Nanobody substitutions against an Hpt domain

The target is an Hpt domain-containing protein from Candidatus Kryptonium thompsoni, and the sequence shown may be just one domain of it. The binder is a nanobody of 126 residues.

Target sequence: MGDIPADEWKKLIKFFIDTAEEKVNQMKKALETKDLKVIQLYAHQLKGSGEAFGFQEITEISELIEQKCILDSCSDDELCKMIQKLSDTIEKFKSRYIN

Starting nanobody: EVQLVESGGGLVQAGDSLRLSCTASGRISSSAYVAWFRQAPGKEREFVSVIEWSGSDTDYADSVRGRFSISADSAKNTVYLQMNSLKPEDTAVYYCAVLSFRGFSGYDYGGVSSHWGQGTQVTVSS

Predicted structure:
């Protein structure tokens, strides 16, 4: 089978990680003004990206953030903690796959 | 099940341009990534470029950065690869794929779908 070598996959994973870090940074900025629509947008995208790359933990946290934004059902402190957990999870994958 | 069909390849001279198309037969998830790969004879398939379907984020292999440009037209279910300043080393069969890692552990390297199409041949003569 013409599968892709591991070094080539690292390039794609790096692309995912880099874009995920930027989206989390934008979510943190949006929280400062409680712009739930921006947070919801990026959480939705990360949920899908996590599914696409098989990073289940990112998908689960992102889905929770998205749901909380849709329902406007948690405090800024709760949302901050979830966004930080998402950030930490992305860093874990970066260490695992990128070095 | 999404089927992707590559087209637009051909025989060109060094310095020429080509635009490849990758058209999907079904709905591509808004969260999907679509990528171009290429394989020269006797070599492993290598990454060329990627685009996030619902966003505008893109990336490129170093060997093509600045010469190739990836874009998407969601209305036509199509991803394009504009290839400028072509070199003989760009000669390869070019493939597109929707990236999916379903069934993978989140900590393991994964593969692209095993449903590679026939691709489209690009031949660059010096």
């Amino acid at each position: 089978m013409g599968d892709i070598p591991a070094d080539e996959w690292k390039k794609l994973i790096k692309f995912f990680i880099d874009t995920a870090e930027e989206k989390v940074n934008q979510m943190k900025k949006a929280l400062e003004t409680k712009d739930l629509k921006v947070i919801q947008l990026y959480a939705h995208q990360l949920k899908g990206s996590g599914e696409a790359f098989g990073f289940q933990e990112i998908t689960e946290i992102s889905e929770l953030i998205e749901q909380k934004c849709i329902l406007d059902s948690c405090s800024d402190d709760e949302l901050c903690k979830m966004i930080q957990k998402l950030s930490d999870t992305i860093e874990k994958f970066k260490s695992r796959y990128i070095n | 099940e999404v089927q992707l069909v590559e087209s637009g390849g051909g025989l060109v001279q060094a310095g020429d341009s080509l635009r490849l198309s990758c058209t999907a037969s079904g709905r591509i998830s808004s969260s999907a990534y679509v990528a171009w790969f290429r394989q020269a004879p006797g070599k492993e398939r290598e990454f060329v470029s990627v685009i996030e379907w619902s966003g505008s984020d893109t990336d490129y292999a170093d060997s093509v950065r600045g010469r190739f440009s990836i874009s998407a037209d969601s209305a036509k279910n199509t991803v394009y690869l504009q290839m400028n300043s072509l070199k003989p080393e760009d000669t390869a069969v070019y493939y597109c794929a929707v990236l999916s890692f379903r069934g993978f552990s989140g900590y393991d390297y994964g593969g692209v779908s095993s449903h590679w199409g026939q691709g489209t041949q690009v031949t660059v003569s010096s």

The site is a largely helical surface where target W9, L12, F15 and F53 form a hydrophobic patch, bordered by charged residues such as E8 and K23. Numbering runs sequentially along each chain, with no antibody scheme.

However plausible they seem, all structures and binding effects here are computed, not measured. Each candidate is made from and compared with the parent, the best design so far.

1. Do S31N and G106S compromise predicted binding? No, the candidate roughly matches the parent, which stays. In CDR1, N31 lies against target G48 as serine does and adds a hydrogen bond to its backbone. In CDR3, S106 gives up glycine's backbone hydrogen bond to target Y97 and only grazes R96 and Y97. The gain and loss may cancel.

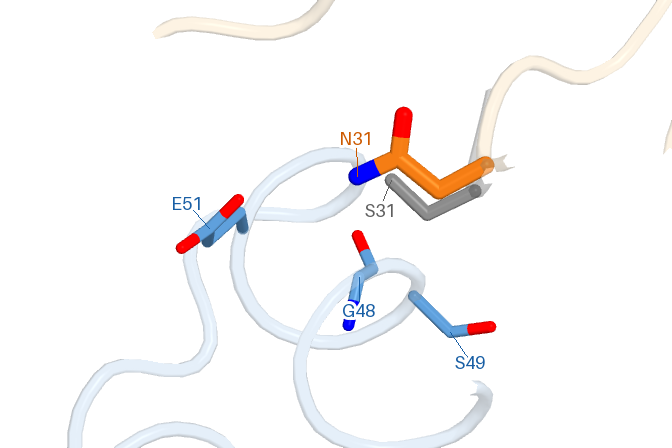
S31N beside target G48, S49 and E51, with the old side chain gray, the new one orange and target residues blue. The close-ups each come from a single predicted structure, whose polar contacts are dashed; the discussion ignores those that don't recur across predictions.

2. How does G110P fare against the parent? It is predicted to fare about equally and is not kept. This CDR3 glycine has no lasting target contact, whereas proline rests against target W9. Binder Y33 also reaches target A52, but backbone hydrogen bonds from binder F101 to target A52 and from binder G106 to target Y97 disappear, perhaps offsetting the new packing.

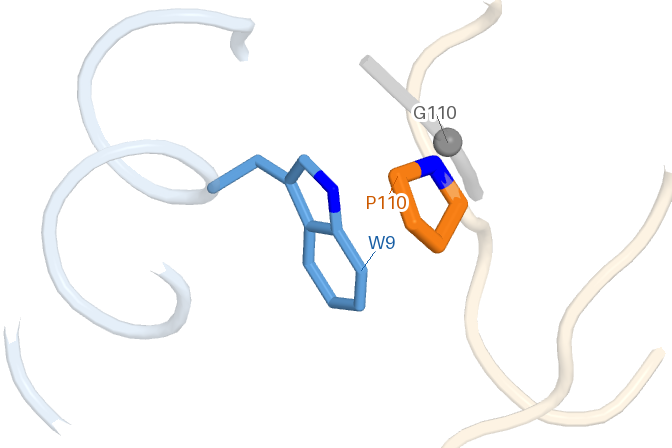
G110P with target W9.

3. Does G55S hurt or help predicted binding? It helps, and the candidate becomes the parent. The CDR2 glycine makes no consistent contact, and serine merely brushes target Q45. So small a contact explains little, though serine may steady the loop by restricting its backbone.

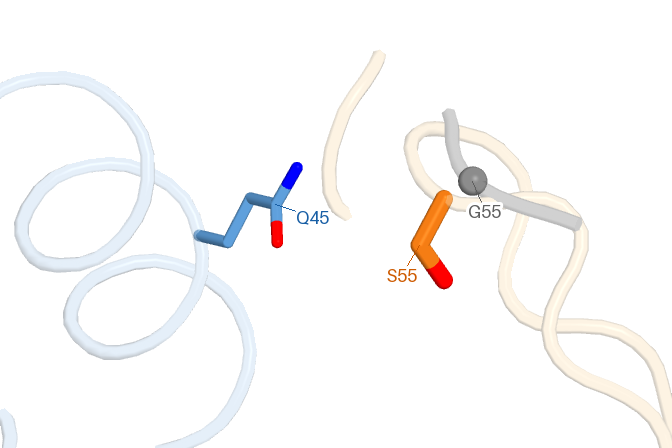
G55S near target Q45.

4. Which way does predicted binding move with Y33L and F104M? Downward, so neither is kept. In CDR1, Y33 lies against target F15, S49, A52 and F53 and hydrogen-bonds to S49, while the smaller leucine retains only F53. In CDR3, F104 nestles among target W9, I13, F53, F55 and Y97, with a backbone hydrogen bond to Y97, but methionine here holds no stable contact. Binder F47 also loses its packing against target E8. Either substitution could account for the decline.

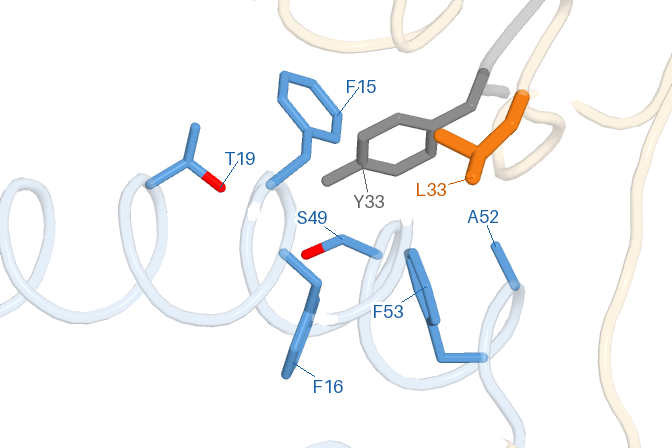
Y33L among target F15, F16, T19, S49, A52 and F53.

5. Does L99Y compromise predicted binding? Yes, severely, and the parent stands. In CDR3, L99 meets target L12 in a compact hydrophobic pairing. With tyrosine, the complex cannot be modelled reliably, so its contacts are unknown. A larger, rigid ring with a polar tip probably does not fit this space.

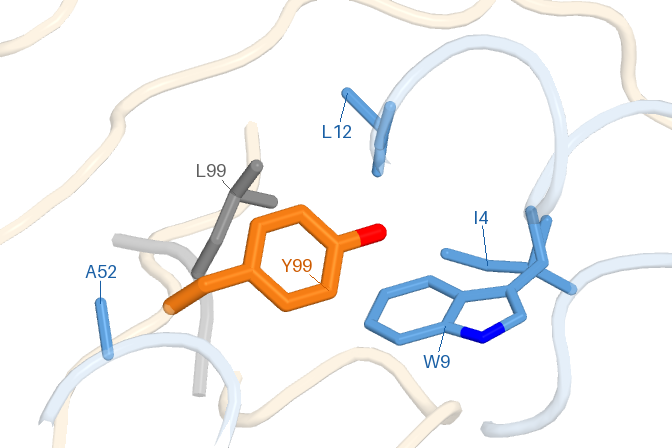
L99Y with target I4, W9, L12 and A52.

6. How does the candidate with G106S and V112Q fare? It is predicted to fare better, and both are carried forward. CDR3 position 106 has no persistent target contact before or after, and glutamine at 112 loses valine's faint touch on target I4. Elsewhere, binder E52 gains packing against target F15 while binder F47 loses it against E8. These contacts do not clearly explain the gain, and neither substitution is isolated.

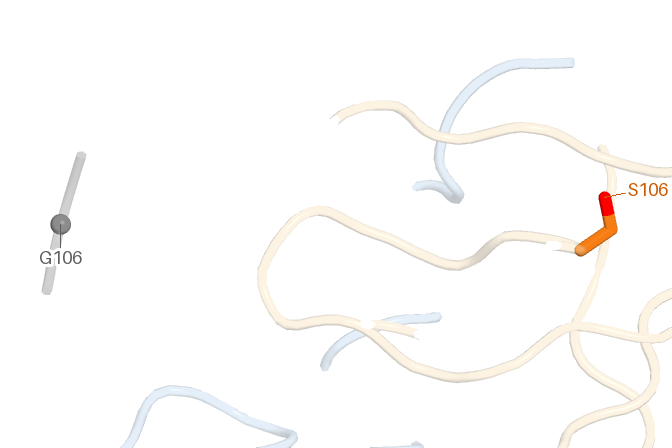
G106S, with the old binder laid onto the new pose and no target residue close enough to draw.

7. Does S54G hurt or help predicted binding? It hurts greatly and is discarded. The CDR2 serine only skims target Q45, glycine makes no regular contact, and binder E52 comes away from target F15. The penalty is large for so little lost surface, suggesting that serine supports the shape of CDR2 and glycine loosens it.

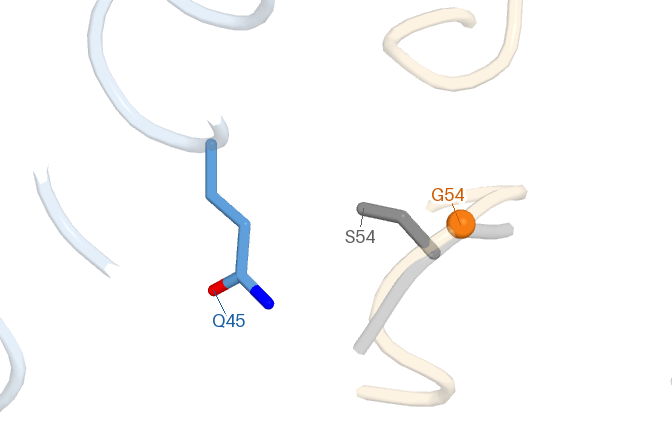
S54G near target Q45.

8. In which direction do S55L and Y109R shift predicted binding? Sharply downward, leaving the parent in place. In CDR2, S55 lightly touches target K23 and Q45, whereas leucine presses against Q45. Binder D57 gains a salt bridge to target K23 but leaves F15 and T19, and binder E52 also leaves F15. CDR3 position 109 has no settled contact with either side chain. Leucine's bulk may pull CDR2 off the hydrophobic patch, although arginine could share the blame.

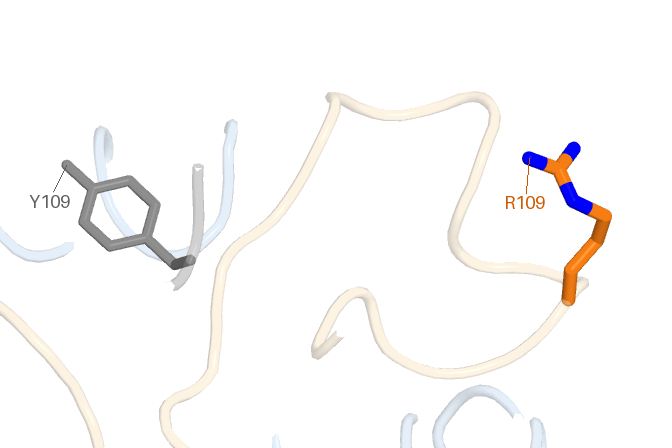
Y109R, with the old binder laid onto the new pose and no target residue near enough to show.

9. Do S54H and D59Y in CDR2 compromise predicted binding? Yes, and both are dropped. Histidine loses serine's light contact with target Q45, while tyrosine lies against target F15 just as aspartate does. Binder F47 gains packing on target E8 and binder F101 on target I4, but binder E52 again loses F15. The echo of S54G hints that position 54 prefers serine, though D59Y may contribute.

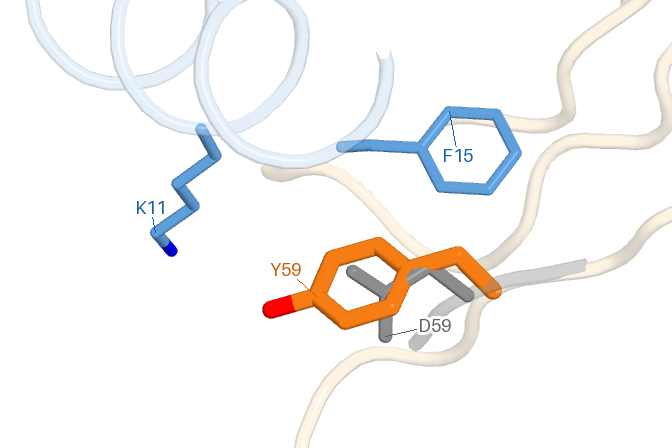
D59Y beside target K11 and F15.

10. How do S105D and G110P fare together? They are predicted to fare far better, giving a new parent. Neither original CDR3 residue has a steady target contact. D105 now forms a backbone-to-backbone hydrogen bond with target G54, lies against F55, Q56 and F93, and hydrogen-bonds to the backbone of Q56 and E57. P110 meets target W9, and binder F101 adds packing on target I4 and L12 and a backbone bond to G54.

Aspartate's short carboxylate is well suited to accepting hydrogen bonds from backbone amides. Since G110P alone is neutral on an earlier parent, S105D is the likelier driver, but the two may cooperate.

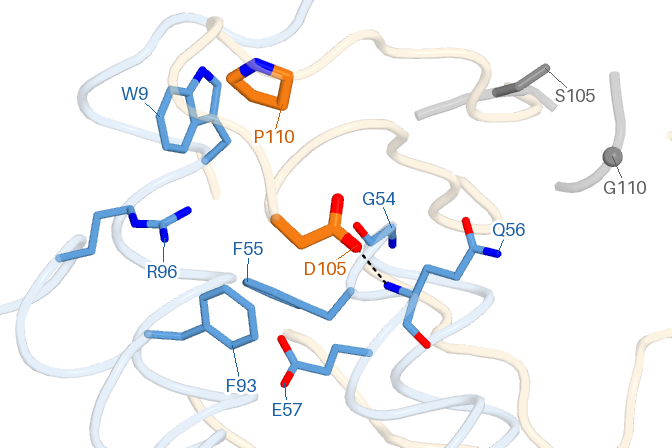
S105D and G110P with target W9, G54, F55, Q56, E57, F93 and R96, the old binder laid onto the new pose.

11. Do V50W and D105Q hurt or help predicted binding? They hurt badly, and the parent is retained. In CDR2, V50 fits against target L12 and F15, while D105 in CDR3 holds the target backbone around G54 to E57. No dependable pose emerges for the candidate. Tryptophan may crowd valine's space, and the longer, uncharged glutamine may miss aspartate's hydrogen bonds, but their effects cannot be separated.

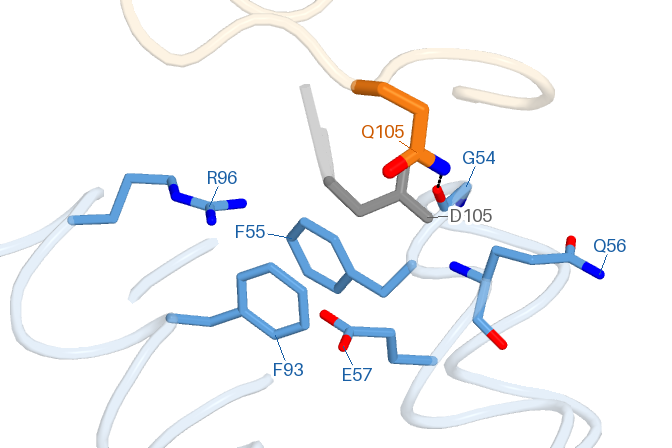
D105Q with target G54, F55, Q56, E57, F93 and R96.

12. Which way does T58W move predicted binding? Downward, so threonine stays. Both side chains at this CDR2 position make only glancing contact with target F15. The large ring finds no extra packing, and the contacts do not explain the decline.

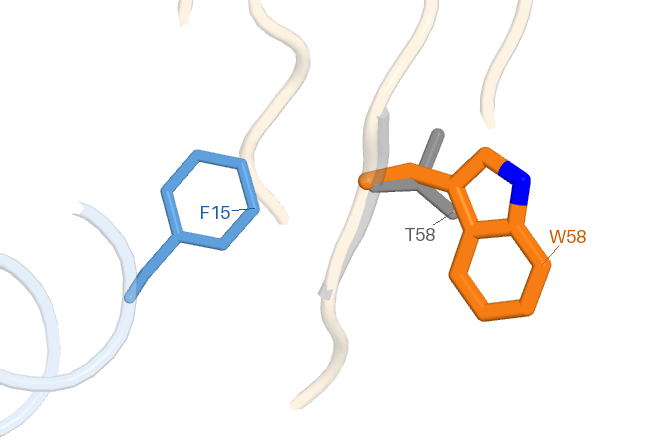
T58W near target F15.

13. Does S31N alone compromise predicted binding? No, it about matches the parent and is not adopted. Asparagine sits against target G48 as serine does, this time without a hydrogen bond. Binder F37 gains contact with target L12, while binder F104 loses target F53. This CDR1 position seems to accept either small polar side chain.

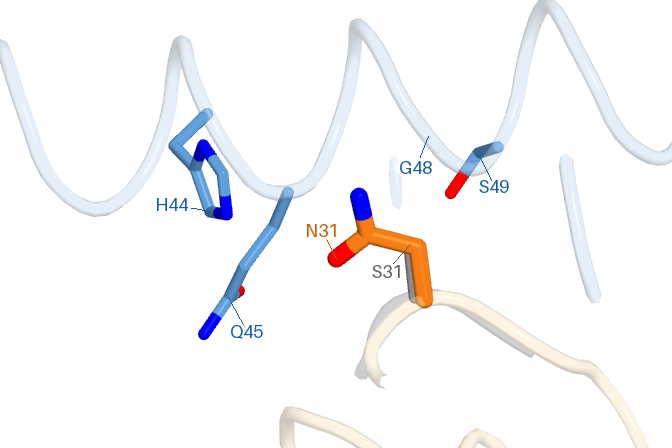
S31N with target H44, Q45, G48 and S49.

14. How does the candidate with S31N and D57N fare? About equally in the prediction, so the parent is unchanged. N31 keeps the contact with target G48, and N57 in CDR2 keeps those with target F15 and T19. Asparagine resembles aspartate in shape, suggesting that the negative charge at 57 is dispensable.

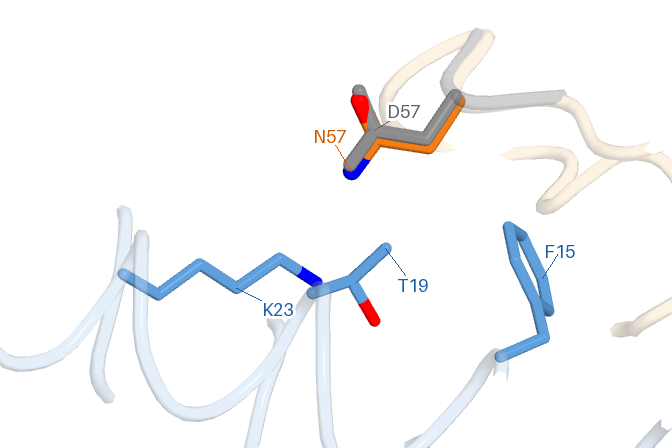
D57N with target F15, T19 and K23.

15. Do G103R, F104M and S114H in CDR3 hurt or help predicted binding? They help, and all are carried forward. Arginine, like glycine, just brushes target G54. M104 preserves phenylalanine's packing against target W9, I13, F53, F55 and Y97 and its backbone hydrogen bonds to G54, R96 and Y97, and adds packing on G54. H114 reaches target I4, where serine has no lasting contact. Binder F37 gains target L12, while binder F101 loses I4 and binder P110 loses W9.

No single substitution can take the credit. Flexible, hydrophobic methionine fills the pocket here, so its lost contacts in candidate 4 may reflect Y33L or the earlier CDR3 sequence.

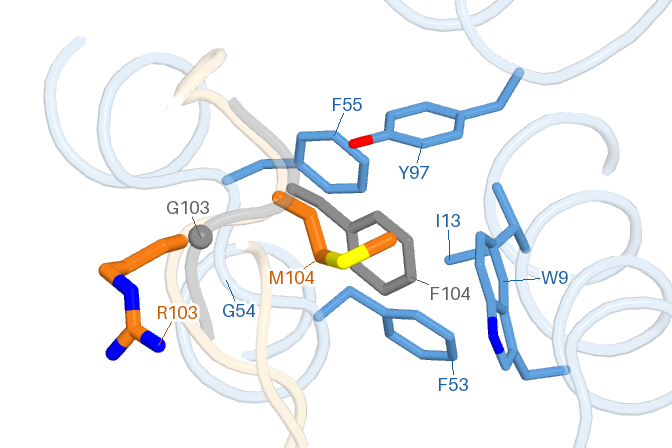
F104M and G103R with target W9, I13, F53, G54, F55 and Y97.

16. In which direction does Y33H shift predicted binding? There is no clear change, and tyrosine stays. Histidine keeps this CDR1 position against target S49 and F53, but gives up F15, A52 and the hydrogen bond to S49. Binder M104 also loses its backbone bond to target R96. A smaller aromatic ring appears sufficient, and tyrosine's hydrogen bond seems inessential.

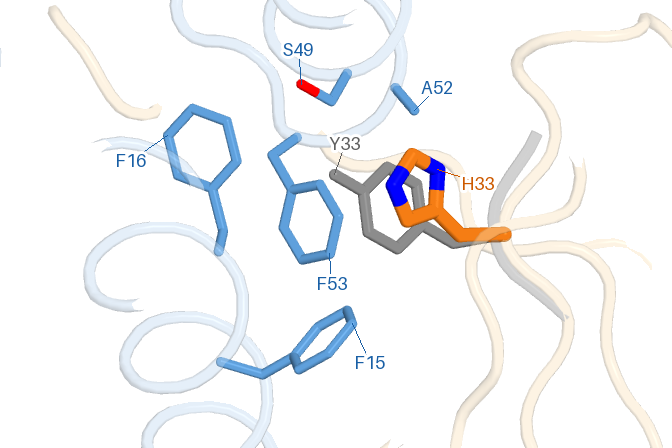
Y33H among target F15, F16, S49, A52 and F53.

17. Do S31N and D108G compromise predicted binding? Yes, heavily, and neither is kept. N31 stays against target G48 and adds a hydrogen bond to E51. In CDR3, D108 has no consistent target contact, and glycine only grazes target W9. Yet binder F37 and F101 both lose target L12, and F101 loses its backbone bond to target G54. With S31N neutral on earlier parents, D108G is the likely cause, perhaps because glycine lets CDR3 slacken.

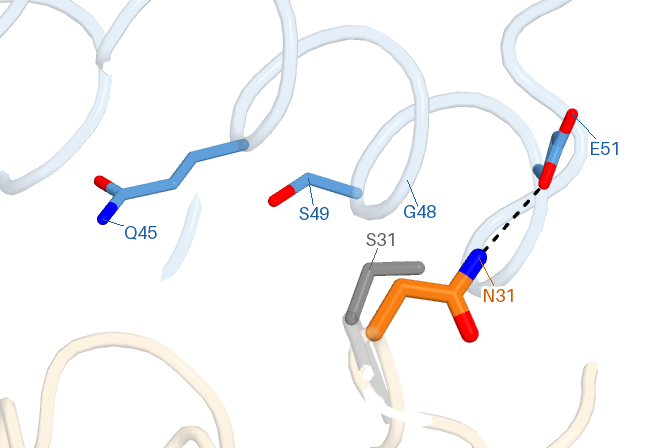
S31N with target Q45, G48, S49 and E51.

The best design overall is candidate 15, carrying G55S, G103R, F104M, S105D, G106S, G110P, V112Q and S114H. It is predicted to bind far better than the starting nanobody, with a confidently modelled interface.

Final nanobody: EVQLVESGGGLVQAGDSLRLSCTASGRISSSAYVAWFRQAPGKEREFVSVIEWSSSDTDYADSVRGRFSISADSAKNTVYLQMNSLKPEDTAVYYCAVLSFRRMDSYDYPGQSHHWGQGTQVTVSS

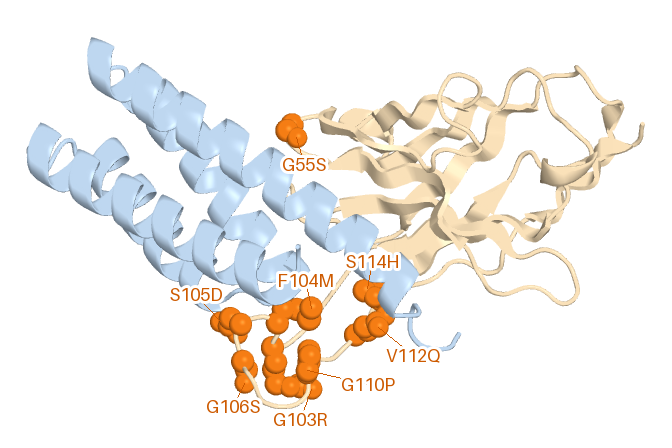
The whole final complex, with the target pale blue, the binder pale orange and side chains that differ from the start as orange spheres.

The predictions favor a binder that covers the target's hydrophobic patch with well-sized side chains. Compact binder V50 and L99 meet target L12, F101 lies on target W9, L12 and F53, and methionine or phenylalanine at 104 fills the pocket lined by target W9, I13, F53, F55 and Y97. Tyrosine or histidine suits binder position 33, against target S49 and F53.

Around that core, the models favor backbone hydrogen bonds to target G54 and aspartate at binder 105 to hold the backbone of target Q56 and E57. Binder E52 pairs with target K23, while binder Q112, H114 and W116 gather around target I4. Binder positions 31 and 57 both tolerate asparagine, and serine is favored at 54 and 55.

The predictions argue against tyrosine at binder 99, tryptophan at 58 and glycine at 54. Less certainly, because they are tested only alongside other substitutions, they also disfavor glycine at 108, tryptophan at 50, leucine at 33 or 55 and glutamine at 105. Loop residues that hardly touch the target can still matter, probably by positioning the ones that do.